Substitutions in a minibinder against an Activator of Hsp90 ATPase homologue 1/2-like C-terminal domain-containing protein

Target sequence: MKSIQQKYIINAPLAKVWQALVDPSLIEDWGGGPAKMGDQAGFEFELWGGDIYGKNIEVVPQSKLVQEWTAGEWNQPSKVTLTLSGKGNKTTVELLHEDVPDGETLEFEDGWKTNYLGPLKEYAENFL

Starting binder sequence: NRRKLIRQIRFVLRRIAMLIRFLARHAGSMSPEQIETIIRMIRRFMEMAERLMEELEEEEEENQ

Structure prediction before any mutation:
Amino acid sequence: MKSIQQKYIINAPLAKVWQALVDPSLIEDWGGGPAKMGDQAGFEFELWGGDIYGKNIEVVPQSKLVQEWTAGEWNQPSKVTLTLSGKGNKTTVELLHEDVPDGETLEFEDGWKTNYLGPLKEYAENFL
Amino acid sequence: NRRKLIRQIRFVLRRIAMLIRFLARHAGSMSPEQIETIIRMIRRFMEMAERLMEELEEEEEENQ
């Protein structure tokens, strides 16, 4: 099992970036859909039509989102922690993705940039 | 401004392309309801692209 760490500086207000993480309509707009998502602990979510699915473990509005993530037939869920901070029109998002299967780590490292946080950053900066 | 509108249009077109690719890859294992969901998302993005194109045309007319 391996960990992935990434950091994004997004030129958009913190509240808007938070909504892009938890609002399924916004998730679909930046490319994470079809999506089921909510902002409550215990919410069972889906991204990309169920290619990724899991559960919200901890939700601290505009600050921290902890989720269990599963892809395909993994033996156990991985753990995603997204931590937000910032003021004005600038938000820092820090990603820690733990317990990623060794054979999946490079694909998920790239996928965070190309399919999730990269598109989310571009969306927030140009639409929000 | 014009540059932002072009970036927005390009972003939306990339979303459409990705959804078409998703559909082509998974259609054989999808229910009709799942397929209809993807098609509705594509249609929504196409409508967004049309509105952005209208805004770009208006921006160019105002700058003439």

All structures and effects on binding below were computational predictions, not measurements.

Step 1. Q34→T + I38→V changed the binder's second helix, where Q34 had no lasting contact and I38 rested against target P34. Relative to the starting design, the pair seemed to favor complex formation, and both substitutions were kept in the new incumbent. T34 also stayed clear of the target, V38 still met the proline, and binder H26 gained a hydrogen bond to target D51. The smaller valine may have let the binder settle closer, though neither substitution was tested alone.

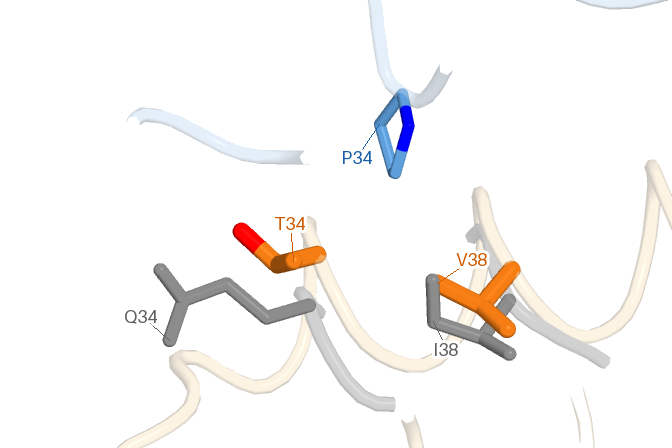
I38→V and Q34→T with target P34, showing old side chains in gray, new ones in orange and target residues in blue. In every panel, a dashed line is a polar contact in that particular model; a bond that most other predictions lack is treated as absent in the text.

Step 2. F22→D + V38→A replaced a first-helix ring lying against target P34 and W48, along with the valine beside that proline. Predicted binding strength shrank, and the incumbent stayed. Neither new residue held a contact, and binder H26 lost its bond to target D51. Proline and tryptophan offer largely nonpolar surfaces, which a charged aspartate and a tiny alanine probably covered poorly.

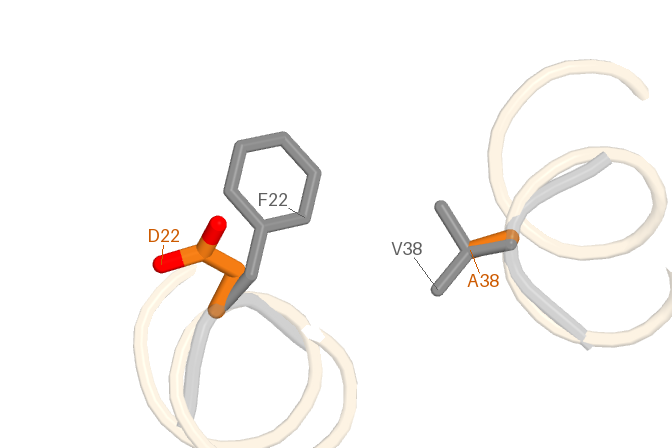
F22→D and V38→A, with the old binder laid onto the new pose and no target residue near enough to draw.

Step 3. Q8→Y + F45→K altered both helices. Binder Q8 had hydrogen-bonded to the backbone of target N126 and touched target F127, while binder F45 lay against target D29. The variant was predicted to suffer a large loss in affinity and was dropped. It could not be placed reliably on the target, so there were no new contacts to read. Tyrosine may have been too bulky to replace the glutamine, or lysine a poor stand-in for the ring.

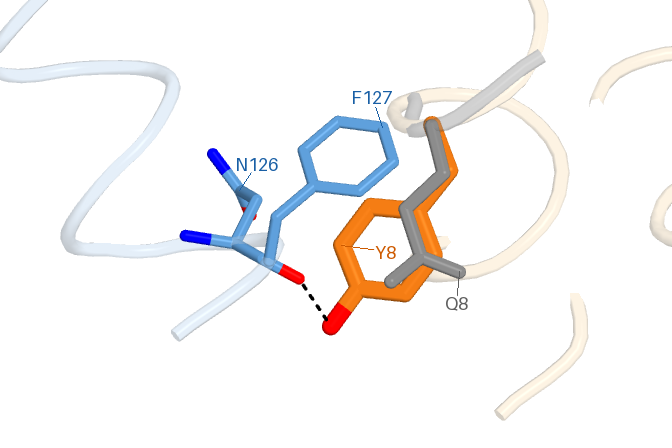
Q8→Y with target N126 and F127.

Step 4. Q8→Y + F22→L again replaced the glutamine bonded to target N126, this time along with the ring against target P34 and W48. Compared with the incumbent, the pair seemed to strongly disfavor complex formation and was discarded. The binding arrangement was again uncertain. Tyrosine at binder position 8 was common to both setbacks, which made it a suspect without clearing either partner.

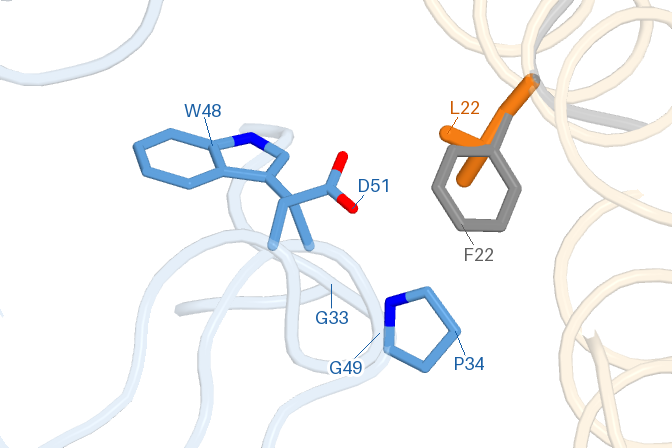
F22→L with target G33, P34, W48, G49 and D51, the variant laid onto the earlier design's pose.

Step 5. R40→H + M41→L changed neighbors on the second helix. Binder R40 had formed a salt bridge with target E28, and binder M41 lay across target E28, G33 and P34. Computed binding strength persisted at about the same level, so the incumbent remained. L41 covered the same residues as methionine, whereas H40 made no stable contact, and the bond from binder H26 to target D51 disappeared. The E28 bridge looked dispensable, unless leucine was offsetting its loss.

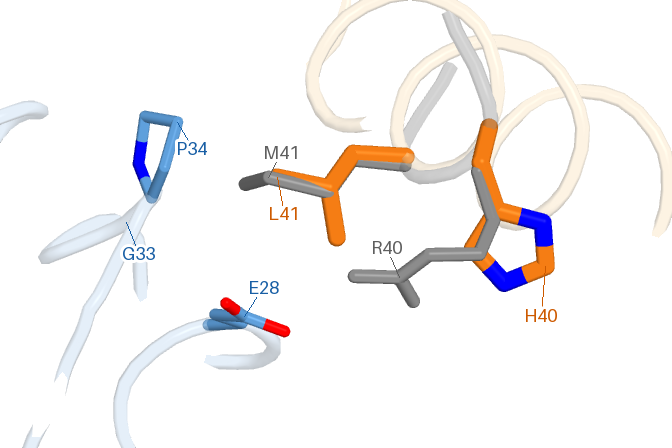
M41→L and R40→H with target E28, G33 and P34.

Step 6. F11→E + T37→Y replaced a first-helix ring nestled among target W30, P119, E122, Y123 and F127, and a second-helix threonine touching target P34. Modelled affinity fell far below the incumbent's, and the variant was set aside. No trustworthy arrangement of the complex emerged. Putting a carboxylate into a largely aromatic pocket, beside target E122, was the likeliest cause, although the bulky tyrosine could have contributed.

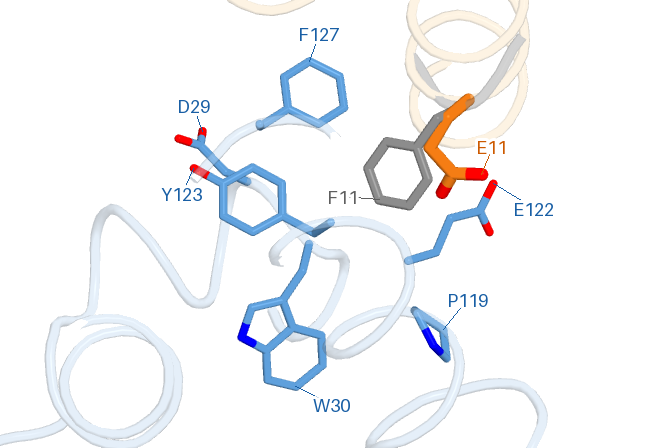
F11→E with target D29, W30, P119, E122, Y123 and F127, the variant laid onto the earlier design's pose.

Step 7. F11→M + R14→E changed the same pocket residue and a nearby arginine that formed a salt bridge with target E122. The pair seemed to put complex formation at a severe disadvantage and was rejected. M11 touched target E122, Y123, N126 and F127 but no longer W30 or P119. Binder E14 sat close to the like-charged target E122, which now paired with binder R10. Incomplete filling of the pocket and charge repulsion were both plausible costs.

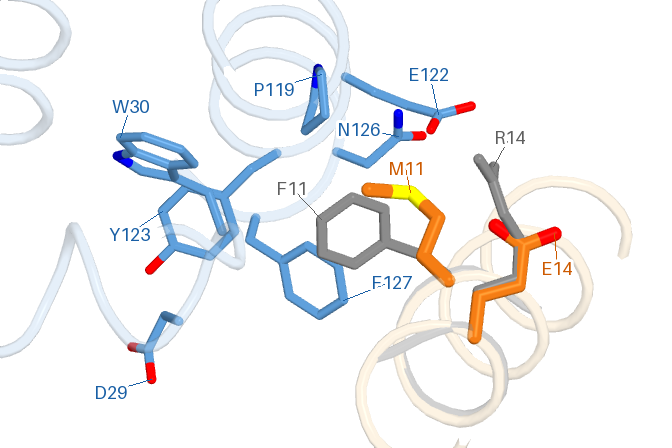
F11→M and R14→E with target D29, W30, P119, E122, Y123, N126 and F127.

Step 8. R44→W + F45→Y altered the second-helix residues that met target D29, R44 through a salt bridge and F45 through packing. Predicted binding weakened sharply, leaving the incumbent in place. The variant had no dependable position on the target. Tryptophan cannot supply a positive partner for aspartate, so the missing bridge was a reasonable suspect, as was crowding by the larger rings.

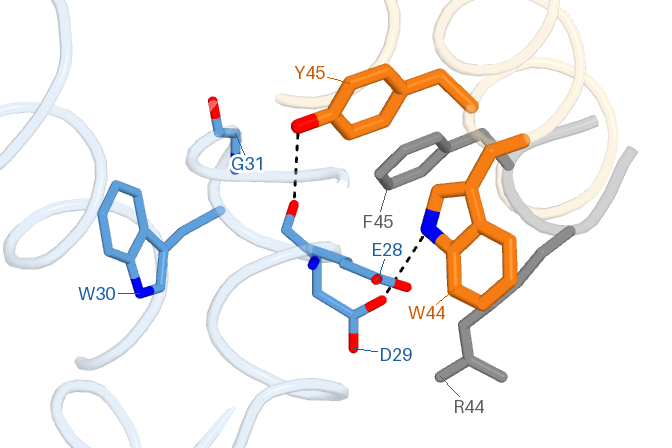
F45→Y and R44→W with target E28, D29, W30 and G31.

Step 9. R7→K + M41→Q replaced a first-helix arginine hydrogen-bonded to target N126 and the methionine spanning target E28, G33 and P34. The binder was expected to lose affinity, and neither substitution was kept. K7 only grazed the asparagine, and Q41 retained E28 while letting go of G33 and P34. Since leucine had preserved those contacts in step 5, that patch probably preferred a nonpolar side chain to an amide.

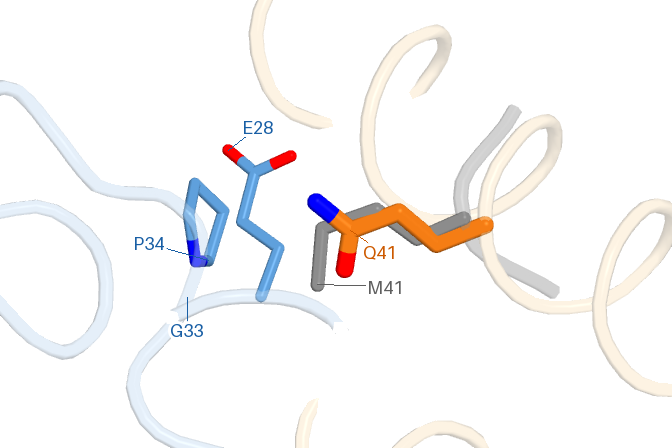
M41→Q with target E28, G33 and P34.

Step 10. F22→M + R44→K made conservative changes to the ring against target P34 and W48 and the arginine bridging to target D29. Relative to the incumbent, they seemed to disfavor complex formation and were not adopted. Both new residues kept their predecessors' partners, and binder M18 reached target G31, but binder H26 lost its bond to target D51. The contacts gave no clear explanation, though lysine may have held the aspartate less well than arginine's broad guanidinium group.

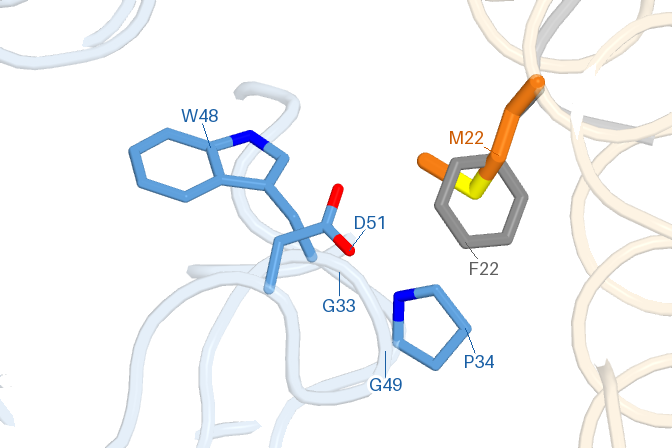
F22→M with target G33, P34, W48, G49 and D51.

Step 11. R14→N + H26→K changed first-helix residues that had made a salt bridge to target E122 and a hydrogen bond to target D51, respectively. Predicted binding strength grew, and this variant became the incumbent. N14 had no regular partner, while K26 formed a salt bridge with the aspartate. Lysine is longer than histidine and more reliably positive, which probably suited D51. The E122 bridge was evidently not essential, so its absence alone was unlikely to explain step 7.

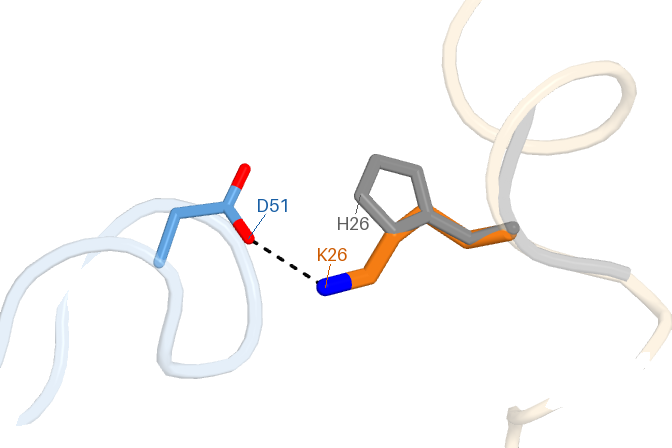
H26→K with target D51.

Step 12. F22→L + K26→E replaced the ring against target P34 and W48 and the lysine newly paired with target D51. The result was a large predicted loss in affinity, and the incumbent stood. L22 only skimmed target G33, P34, W48 and D51, and binder E26 brought a negative charge close to the aspartate. Turning attraction into repulsion probably hurt, and branched leucine appeared to reach this surface less well than phenylalanine or methionine.

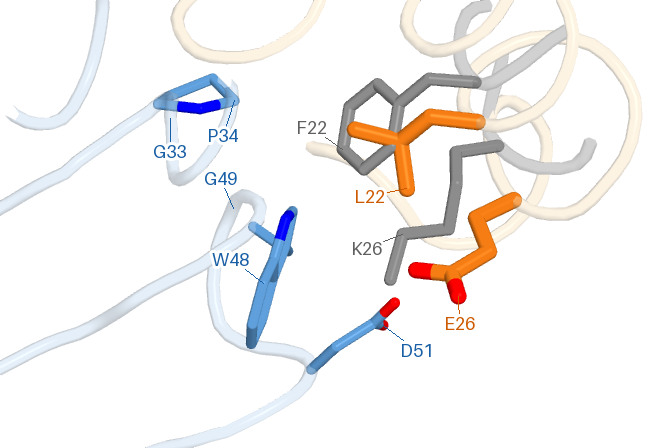
F22→L and K26→E with target G33, P34, W48, G49 and D51.

Step 13. M41→L + R44→L changed the methionine over target E28, G33 and P34 and the arginine paired with target D29. Against the incumbent, the combination seemed to heavily disfavor complex formation and was dropped. L41 kept E28 and P34, L44 found no partner, and binder F22 slipped off target P34. Because M41→L had been tolerated in step 5, losing the D29 salt bridge was the more likely cause.

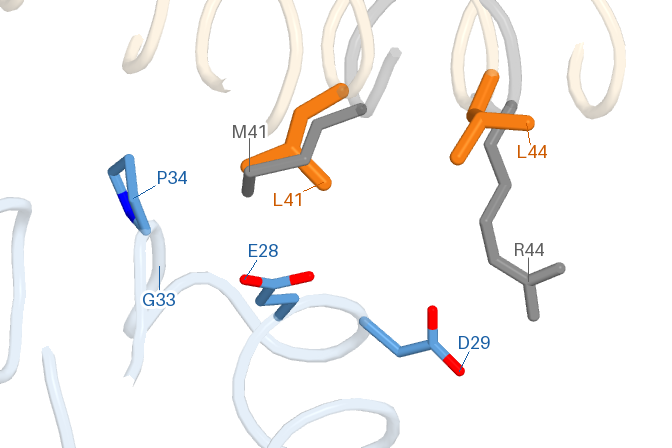
M41→L and R44→L with target E28, D29, G33 and P34.

Step 14. R7→Q + V38→N replaced the arginine bonded to target N126 and the valine against target P34. Computed binding strength shrank greatly, and the variant was discarded. Q7 merely brushed the asparagine, and N38 left the proline. Binder V12, R15 and F22 also lost touch with target F127, W30 and P34, respectively. A polar residue at position 38 may have unsettled the wider fit, consistent with the loss that accompanied alanine there.

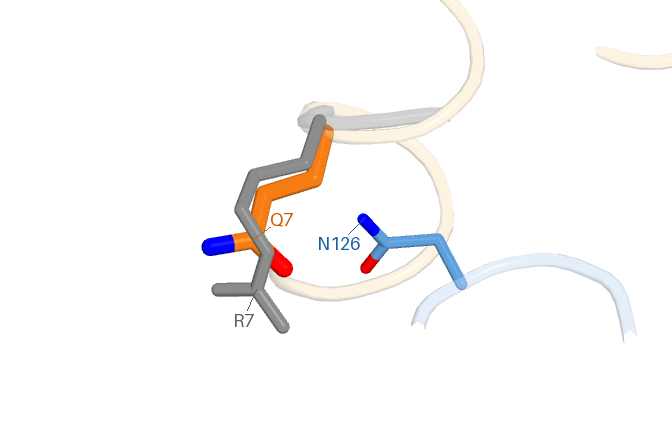
R7→Q with target N126.

Step 15. K4→E + R40→L changed a lysine near the start of the first helix, resting against target N126, and an arginine that by now only grazed target E28. Expected affinity dropped steeply, so the incumbent was retained. E4 hardly reached the asparagine, and L40 made no lasting contact. These small local changes did not explain so large an effect. Making the binder less positive may have mattered against a site rich in acidic residues.

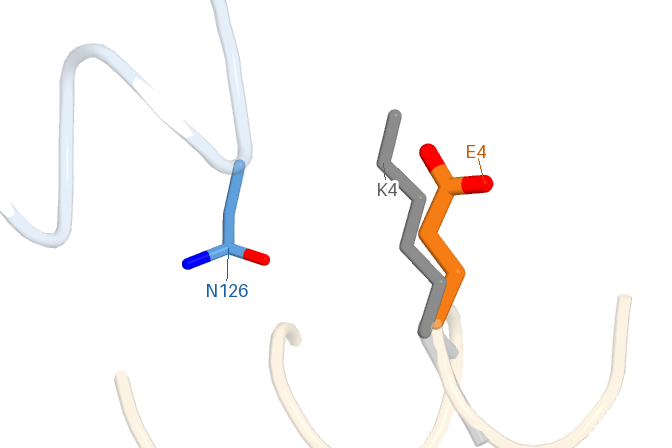
K4→E with target N126.

Step 16. R15→V + R44→I replaced a first-helix arginine lying against target W30 and the arginine bridging to target D29. The pair seemed to work strongly against complex formation and was not kept. V15 touched target G31 instead of the tryptophan, I44 engaged nothing, and several first-helix contacts shifted. As in steps 8 and 13, an uncharged residue at position 44 accompanied a large setback, pointing again to the D29 bridge, though valine may have added to it.

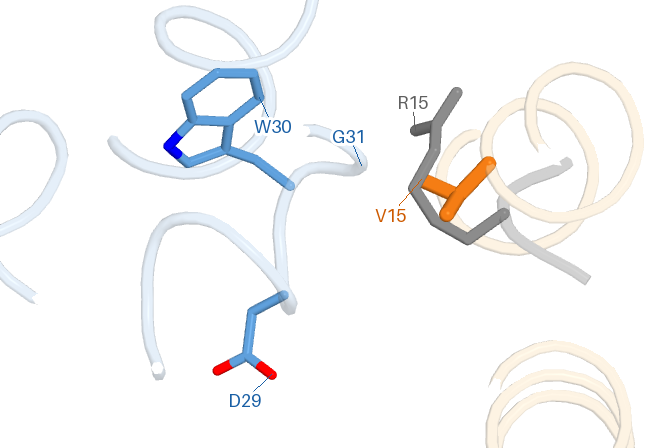
R15→V with target D29, W30 and G31.

Step 17. F22→M + M41→L revisited the ring against target P34 and W48 and the methionine across target E28, G33 and P34. Modelled binding strength grew, and both substitutions entered the incumbent. Each kept its predecessor's contacts, and binder K26 added a hydrogen bond to the backbone of target W48. Flexible methionine may have given the lysine room to settle. Both substitutions had appeared before without a gain, so their partners or the K26 background probably mattered, and suspicion for step 10 shifted toward R44→K.

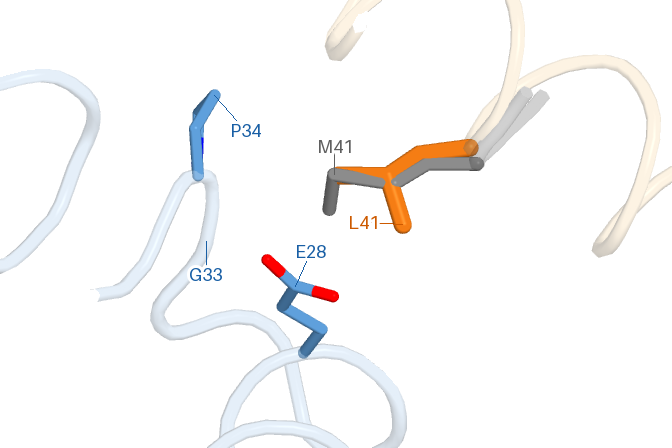
M41→L with target E28, G33 and P34.

Step 18. R15→Q + T37→Q changed the arginine against target W30 and the threonine against target P34. Predicted affinity was roughly at parity with the incumbent, which stayed. Q37 still met the proline, while Q15 only brushed target D29, W30 and G31. Binder M18, M22 and R25 lost contacts with target G31, P34 and D51, respectively. The contacts did not explain why this cost so little, but arginine at position 15 appeared replaceable.

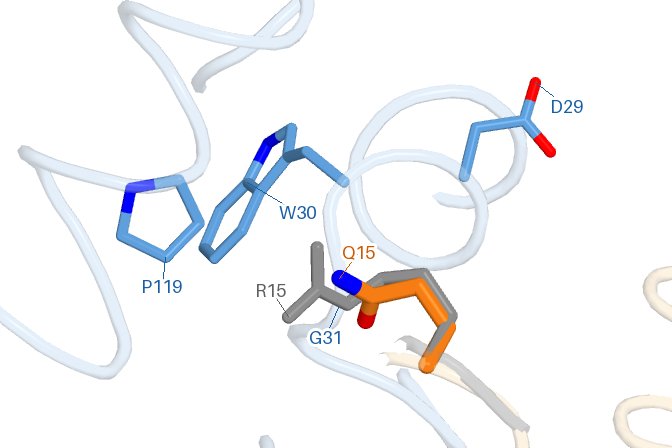
R15→Q with target D29, W30, G31 and P119.

Step 19. R7→N + T37→Q replaced the arginine bonded to target N126 and the same threonine beside target P34. The pair seemed to leave complex formation essentially unaffected and was not adopted. N7 lost the bond, Q37 kept the proline, and binder K26 gave up its backbone bond to target W48 while lying against target D51. The R7 bond therefore looked optional, suggesting that M41→Q and V38→N were the greater liabilities in steps 9 and 14.

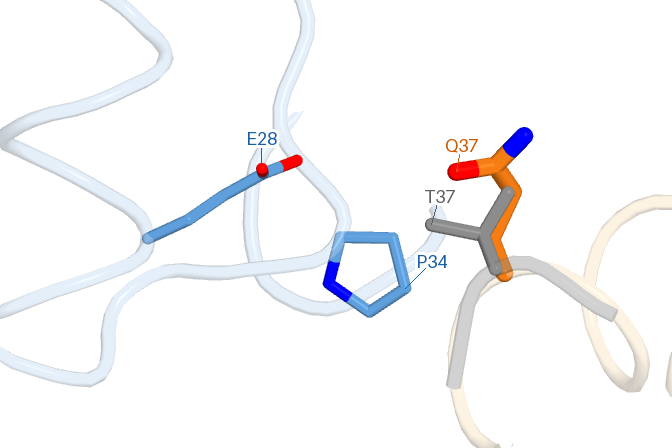
T37→Q with target E28 and P34.

The best design overall came from step 17 and carried R14→N + F22→M + H26→K + Q34→T + I38→V + M41→L. Its interface was modelled with confidence, and it was predicted to bind far better than the starting design.

Final binder sequence: NRRKLIRQIRFVLNRIAMLIRMLARKAGSMSPETIETVIRLIRRFMEMAERLMEELEEEEEENQ

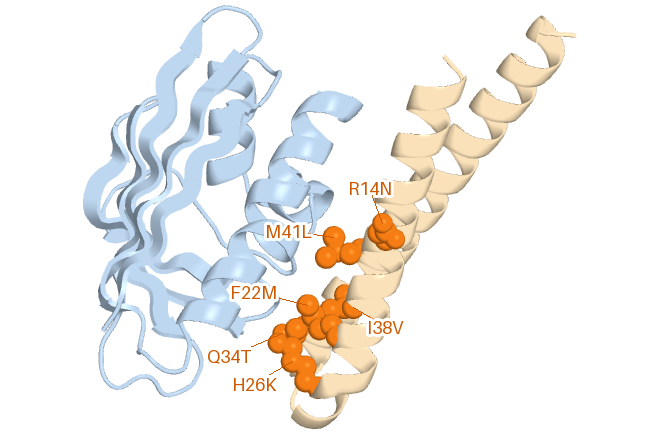
The whole final complex, with the target in pale blue, the binder in pale orange and side chains that differ from the start as orange spheres.

Substitutions always came in pairs, so the preferences of single positions were inferred. On the binder's first helix, the predictions favored phenylalanine at 11, filling the pocket of target W30, P119, E122, Y123 and F127, and glutamine at 8, bonding to the backbone of target N126. Around target P34 they favored nonpolar binder residues: methionine or phenylalanine at 22, which also reached target W48, valine at 38, and leucine or methionine at 41. They also favored positive partners for the target's aspartates, with binder R44 facing D29 and binder K26, joined by R25, facing D51. Binder F45, also beside D29, was never replaced without a large predicted loss.

Binder positions 7, 14, 15 and 37 accepted suitable neutral polar residues. The predictions argued against acidic side chains at binder positions 4, 11, 14, 22 and 26, tyrosine at 8, leucine at 22, alanine or asparagine at 38, glutamine at 41, and every replacement tried for R44.